# Nanobody variants against a bacterial acyl-CoA thioester hydrolase

Target, acyl-CoA thioester hydrolase: MQQLKRSAMSETVFSFPVRVYYEDTDAGGIVYYANYLKFFERARTEWLRALGIEQDLLLSKNVAFVVTQVLMDNKKPAKFNELLTVSSQISTLKQASIVFIQKIHNVAGDLVCSATIKVACVAPQEMKARAIPADITEVLSGGR

Starting nanobody (both chains numbered sequentially): EVQLVESGGGLVQAGGSLRLSCVASGITFSLGLNAWYRQPPGNERDWVATIVRGEEYYADSVKGRFTVSRDNAKNTLYLQMNSLEPEDTATYYCWDLTNDIWGQGTLVTVSS

Modelled complex:
């Protein structure tokens, strides 16, 4: 009988700091909400890098991850020059997909934005779904 | 088990100083966000100070009097509180954003 599944999601969380630049803001100096998706993507990229997963190498092997769904909740604005913290964790790891829960906090600890982001593993030359390579699944499920 | 334990609170006279410590176990403080909050008696929990990526941020009410620091080798977050005022009386809490955990708090009482 497997152990309770409730604790698996909370055991590995990756934090990544992001500085808001002028390019991220509208004319009022407020982060345009779509740019939070870029911050989430940077955080996922750096998490994979920290785990030893180099996505340019995966691409050369016809493996890539693409976003297929985003559910995003915007709570509080962020401004030019703020230092934000993006936290990332995996809520679901399947044979060909990953669901991330990602959040952005400001320095006062306020929740700025949260999202559930589903990515699919694809073979980009054919743009077809494929299984996540077993060595990657091993790293993501047990993490070292 | 993952926990944060604050210490260093107590009774101090106005104008005095205290140093609070928050020791983490089961996790390691890193370049991520750690913060101090306080809850004055009968009031909501208020943000006090944050350290993230080696940068320090402070609520206006404590700027110039409080200093947050982190010693990663000792896995400890600190809050140095100088020039204490009766309005600083509160239970002080340590927070780790990455794991979303709080300590149990340490009471600071500043008497006139």
């Amino acid at each position: 009988m497997q152990q309770l599944k409730r604790s698996a999601m909370s055991e590995t969380v990756f934090s990544f700091p992001v500085r808001v630049y002028y390019e991220d803001t509208d004319a009022g100096g407020i982060v345009y909400y779509a740019n939070y998706l870029k911050f989430f993507e940077r955080a996922r990229t750096e998490w994979l890098r920290a785990l030893g997963i180099e996505q340019d190498l995966l691409l050369s092997k016809n493996v890539a991850f693409v976003v297929t769904q985003v559910l995003m909740d915007n709570k509080k604005p962020a401004k030019f020059n703020e230092l934000l913290t993006v936290s990332s964790q995996i809520s679901t790891l399947k044979q060909a997909s990953i669901v991330f829960i990602q959040k952005i906090h400001n320095v006062a600890g306020d929740l700025v934005c949260s999202a559930t982001i589903k990515v699919a593993c694809v073979a980009p030359q054919e743009m077809k779904a494929r299984a996540i390579p077993a060595d990657i699944t091993e790293v993501l499920s047990g993490g070292r | 088990e993952v926990q944060l334990v604050e210490s260093g609170g107590g009774l101090v006279q106005a104008g005095g100083s205290l140093r609070l410590s928050c020791v983490a176990s089961g996790i390691t403080f890193s370049l991520g966000l750690n913060a101090w909050y306080r809850q004055p008696p009968g009031n909501e929990r208020d943000w006090v100070a944050t350290i993230v990526r080696g940068e320090e941020y402070y609520a206006d009410s404590v700027k110039g009097r409080f200093t947050v620091s982190r010693d990663n080798a000792k896995n400890t977050l600190y809050l140095q509180m100088n020039s204490l005022e009766p309005e600083d009386t509160a239970t002080y809490y340590c927070w780790d954003l990455t794991n979303d955990i709080w300590g149990q708090g340490t009471l600071v009482t500043v008497s006139s």

All structures and binding effects here were inferred by computation, not observed.

## Y57Q

Binder Y57, in CDR2, packed against target V107. The model suggested that Y57Q left affinity far lower than before. No reliable pose emerged, perhaps because a flexible, polar glutamine covers valine less well than an aromatic ring. The starting design remained the incumbent.

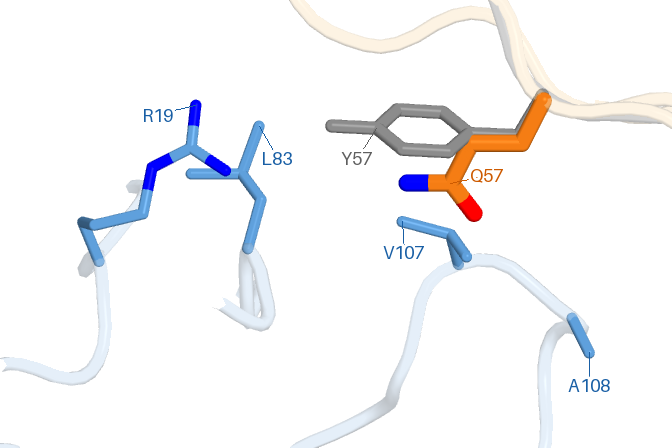
Y57Q overlaid on the earlier pose near target R19, L83, V107 and A108, with the old side chain gray, the new one orange and target residues blue. Dashes in these pictures mark polar contacts in a single prediction; the discussion ignores those that don't recur across predictions.

## L97Y

Binder L97, in CDR3, rested on the target's strand residues T85 and H105. Introducing L97Y gave a steep decline in predicted binding. The variant could not be placed with confidence and was dropped. Tyrosine may have been too bulky for leucine's spot.

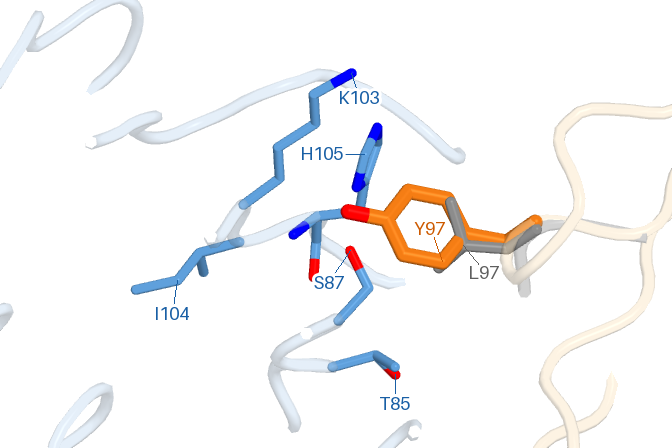
L97Y overlaid on the earlier pose near target T85, S87 and H105.

## L97T

Threonine next replaced the same leucine over target T85 and H105. Note on L97T: computed binding went down sharply. With no dependable pose to inspect, one possible explanation was that the shorter, more polar side chain lost leucine's hydrophobic reach.

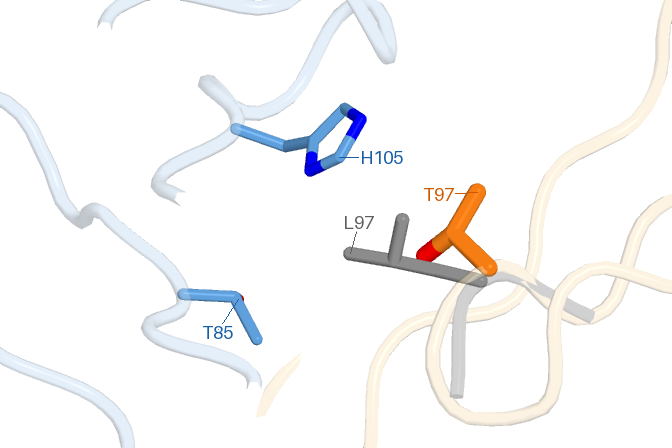
L97T overlaid on the earlier pose beside target T85 and H105.

## L97I

This mutation exchanged the leucine touching target T85 and H105 for its isomer. Scored L97I. Predicted verdict: a large loss. The pose was again uncertain. Isoleucine keeps leucine's size and hydrophobicity but branches nearer the backbone, so shape seemed to matter here.

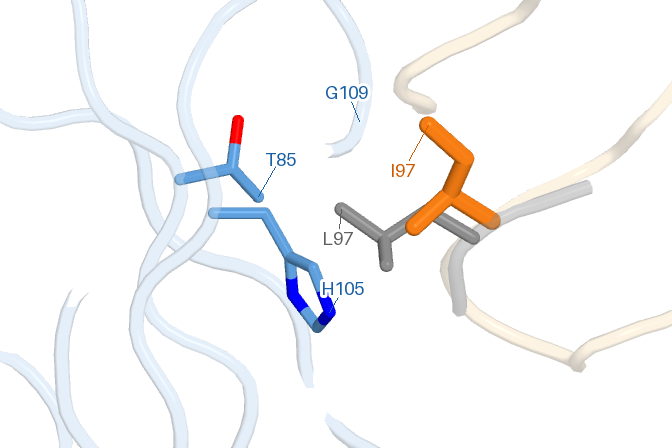
L97I with target T85, H105 and G109.

## R53W

Binder R53, in CDR2, packed on target P17. The R53W variant's predicted affinity rose far above the incumbent's. Tryptophan spread across target S15, F16, P17 and T85, although binder V52 lost touch with target L83. The broad ring likely covered this strand surface better than a flexible, charged arginine. R53W became the incumbent.

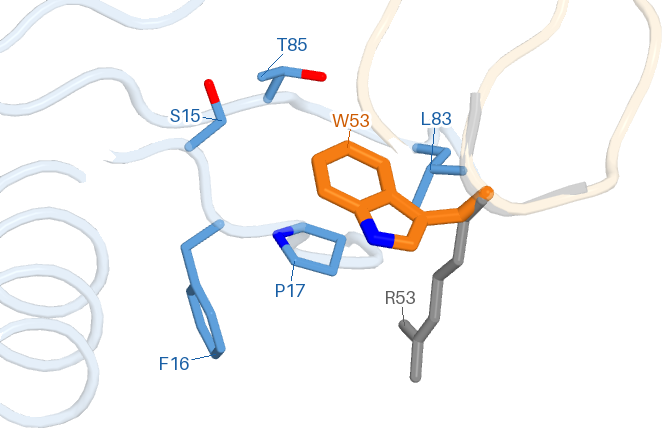
R53W with target S15, F16, P17, L83 and T85.

## W53T

Threonine replaced the tryptophan lying across target S15, F16, P17 and T85. The W53T variant was expected to bind far more weakly than the incumbent. No convincing complex formed in the model, suggesting that threonine was too short to reach this surface. W53 stayed.

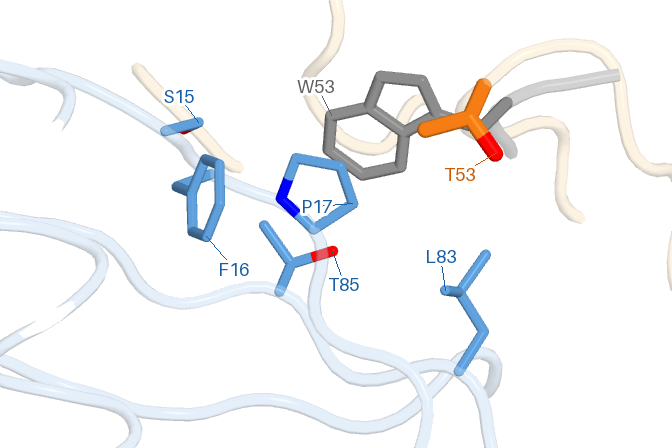
W53T with target S15, F16, P17, L83 and T85.

## E55D/L97D

Binder E55, in CDR2, formed a salt bridge with target R19, while L97 packed on target T85 and H105. The model suggested that E55D/L97D left affinity far below its previous level. The pose was unresolved and the pair was discarded. Shortening the salt-bridging side chain or putting charge at a packing position could each have hurt, and the effects could not be separated.

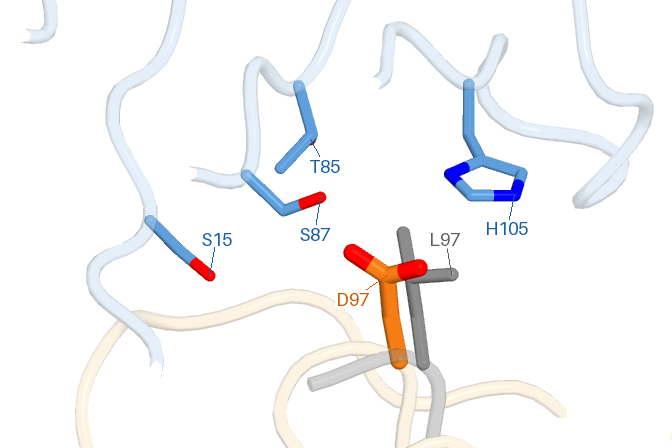
The L97D mutation with target S15, T85, S87 and H105.

## L33H

Binder L33, in CDR1, packed on V107 in a target loop. Introducing L33H brought an improvement in predicted binding. Histidine kept that contact and also packed on and hydrogen-bonded to target T85. Binder V52 regained target L83, while W53 lost target S15 and F16. A ring able to both pack and hydrogen-bond probably suited the boundary between valine and threonine. The incumbent now carried L33H/R53W.

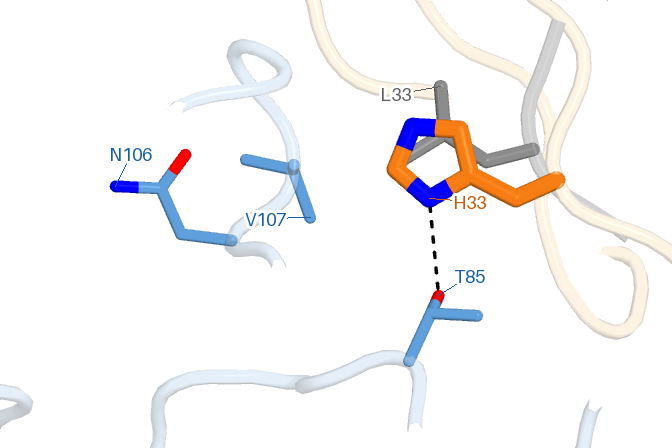
L33H with target T85, N106 and V107.

## W53L/G54S

In the incumbent, binder W53 packed on target P17, and neighboring G54 made no persistent contact. Note on W53L/G54S: modelled binding stayed about put. Leucine touched target P17 and L83, while serine found no steady partner. A sizeable aliphatic group could apparently stand in for the ring, at least alongside S54. Neither mutation was carried forward.

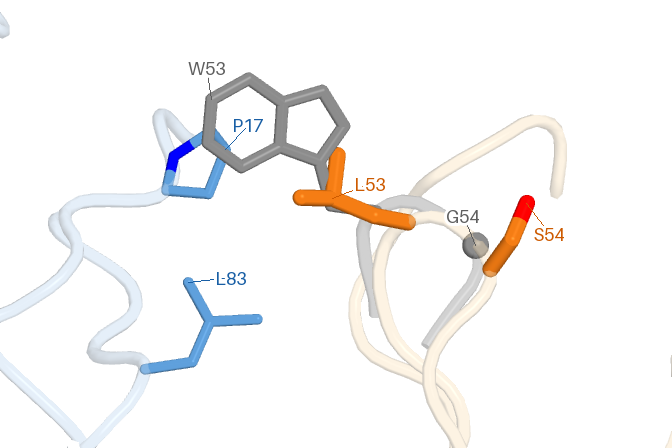
W53L/G54S with target P17 and L83.

## E55M

Methionine replaced binder E55, the salt-bridge partner of target R19. Scored E55M. Predicted verdict: a loss. The uncharged side chain packed on target L83 instead, which apparently did not repay the missing charge pair. E55 was retained.

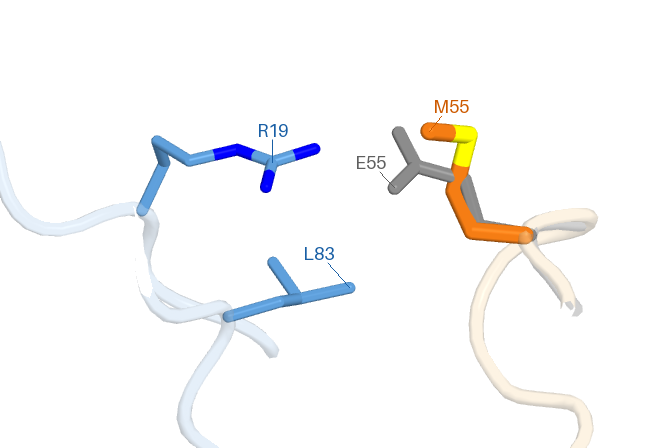
E55M with target R19 and L83.

## T50K/L97T

Binder T50, in CDR2, packed on target V107 and hydrogen-bonded to its backbone, while L97 lay on target T85 and H105. The T50K/L97T variant's computed affinity sank far below the incumbent's. It yielded no trustworthy pose and was set aside. L97T alone had been heavily penalized in the starting design, so lysine's share of the loss was unknown.

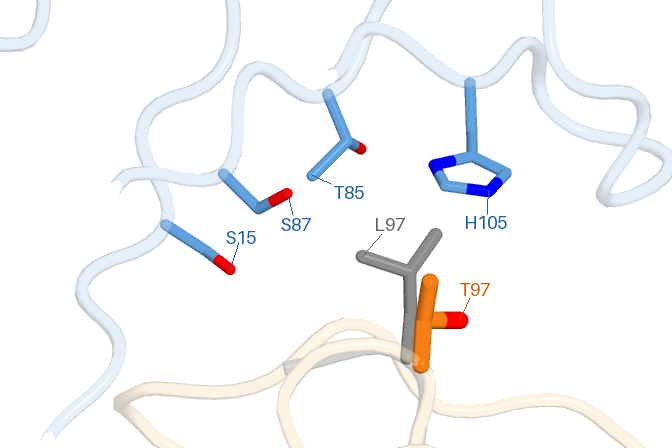
The L97T mutation overlaid on the earlier pose near target S15, T85, S87 and H105.

## T50S/Y57F

Binder T50 packed on target V107 and bonded to its backbone, and Y57 by now touched both L83 and V107 of the target. The T50S/Y57F variant was predicted to show stronger binding than the incumbent.

Serine kept the hydrogen bond but gave up the packing, and phenylalanine kept both of tyrosine's contacts. Elsewhere in the binder, H33 gained a hydrogen bond to the target V107 backbone, V52 packed on that valine, and W53 regained target S15. Removing a methyl and a hydroxyl may have let the binder settle more snugly around V107, though neither mutation could be credited alone. Both joined the incumbent.

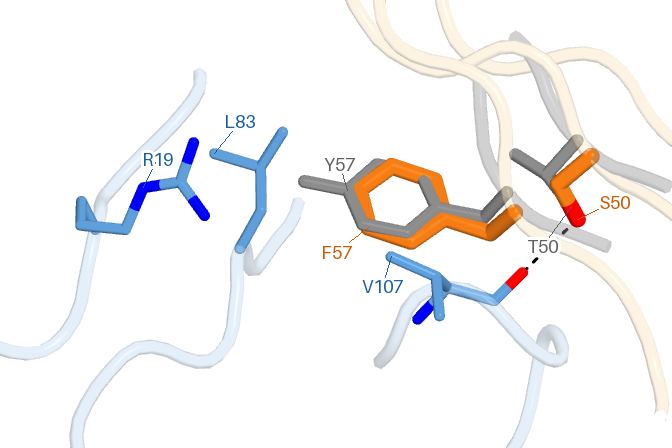
T50S/Y57F with target R19, L83 and V107.

## W53E

Binder W53 now covered target S15, F16 and P17. The model suggested that W53E left affinity lower than before. Glutamate held only P17, and binder V52 lost target V107. A charged chain seemed to offer this patch less than a large nonpolar group did, and W53 was kept.

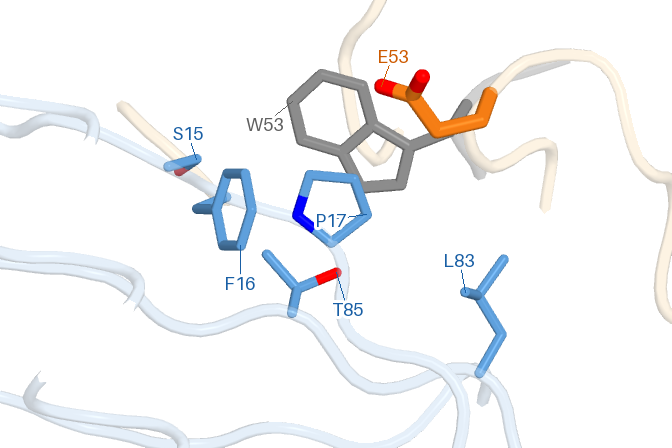
W53E with target S15, F16, P17, L83 and T85.

## L97F

Binder L97 still sat on target T85 and H105. Introducing L97F produced a decline in computed binding. Phenylalanine kept both contacts and reached target S87, but binder H33 no longer packed on T85. The larger ring may have disturbed its neighbor's fit, so the added contact brought no net benefit.

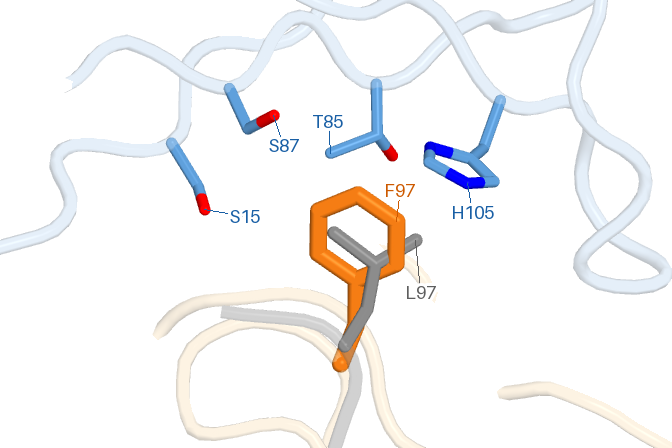
L97F with target S15, T85, S87 and H105.

## L97H

Histidine took the place of the leucine against target T85 and H105. Note on L97H: predicted binding went down. Both packing contacts survived and a hydrogen bond to H105 appeared, so the contacts did not explain the loss. Shielding a polar ring from water may have cost more than the bond returned. L97 stayed.

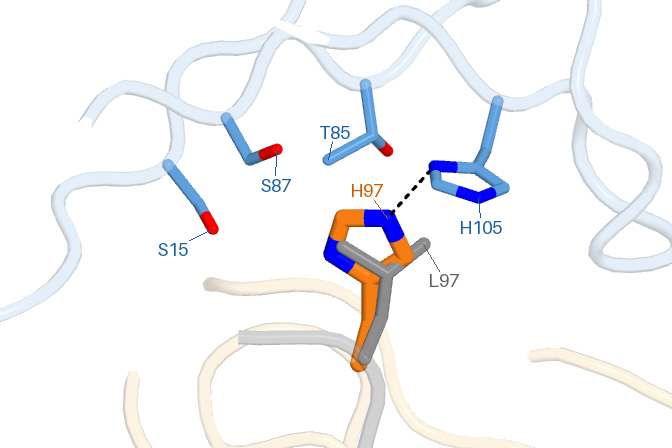
L97H with target S15, T85, S87 and H105.

## F57I/T98Y

Binder F57 packed on target L83 and V107, while T98, in CDR3, touched target V13 and hydrogen-bonded to target S15. Scored F57I/T98Y. Predicted verdict: a large loss. No credible pose was found, and the pair was dropped. Losing the ring at 57, replacing a small hydrogen-bonding residue with a bulky one at 98, or both could have been responsible.

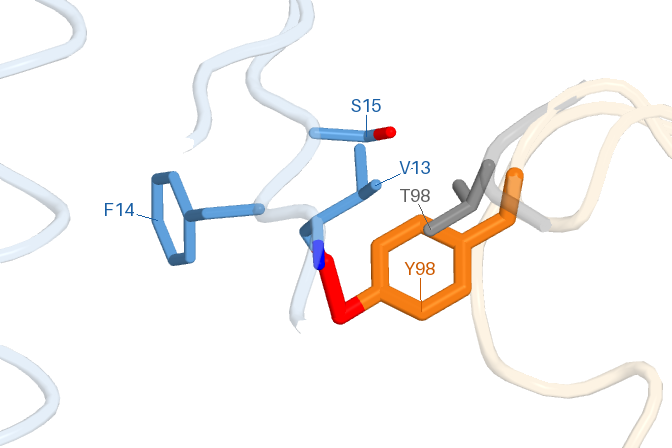
The T98Y mutation with target V13, F14 and S15.

## L97I, revisited

Isoleucine again replaced the leucine on target T85 and H105, this time in the L33H/T50S/R53W/Y57F background. The variant's modelled affinity sank below the incumbent's, though less steeply than on the first attempt. I97 packed on target H105 and G109 but missed T85, which gained a hydrogen bond from binder W53. Leucine's branching likely spanned T85 and H105 better, and it was retained.

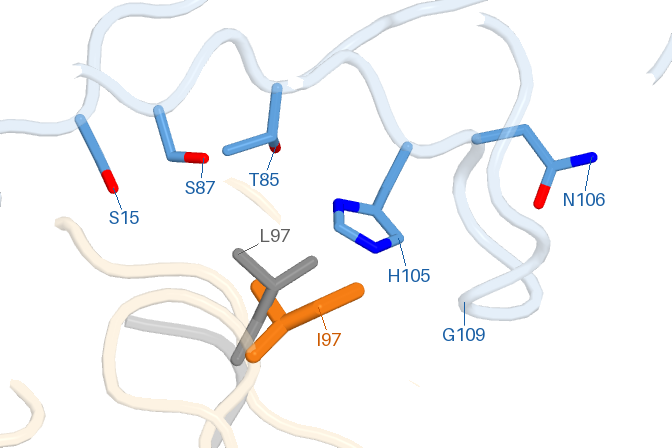
L97I with target T85, H105, N106 and G109.

## S50Y

Binder S50 hydrogen-bonded to the backbone of target V107. The S50Y variant was expected to bind much more weakly than the incumbent. Its placement on the target was uncertain. Tyrosine probably crowded a spot that had accommodated serine and threonine, and the incumbent stood.

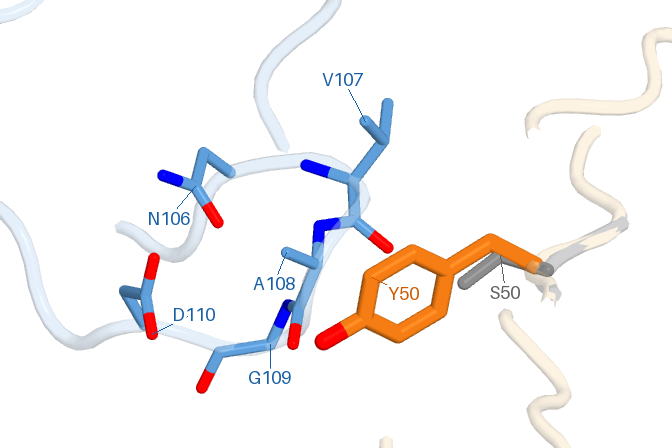
S50Y overlaid on the earlier pose near target N106, V107, A108 and G109.

## The final design and the target's preferences

The best design was L33H/T50S/R53W/Y57F, with a confidently modelled interface and predicted binding far stronger than the start's.

Final sequence: EVQLVESGGGLVQAGGSLRLSCVASGITFSLGHNAWYRQPPGNERDWVASIVWGEEFYADSVKGRFTVSRDNAKNTLYLQMNSLEPEDTATYYCWDLTNDIWGQGTLVTVSS

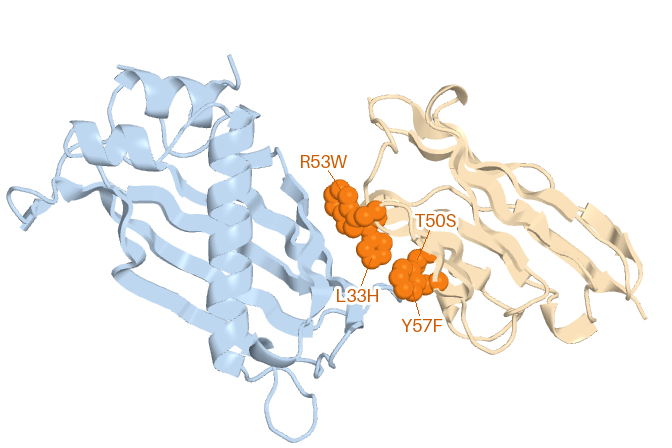
The whole final complex, with the target pale blue, the binder pale orange and side chains that differ from the start as orange spheres.

The predictions favored a binder that enclosed the target's V107 loop. Binder H33, W47, V52 and F57 packed on that valine, H33 and S50 bonded to its backbone, and H33 also bonded to target T85. Position 50 did best with a small hydroxyl-bearing residue and position 57 with an aromatic ring. Binder Y37 bonded to the backbone of target A108 and W95 packed on target G109, but neither these two nor W47 and V52 were varied.

Along the target's strands, the predictions favored a large hydrophobic residue at binder position 53 over target P17, glutamate at 55 opposite target R19, and leucine at 97 across target T85 and H105. Binder T98 linked target V13 and S15, though it was never tested alone.

The predictions argued against bulk at binder position 50, a short or charged side chain at 53, giving up the salt bridge at 55, glutamine at 57, and every replacement tried for L97, even those that added a contact.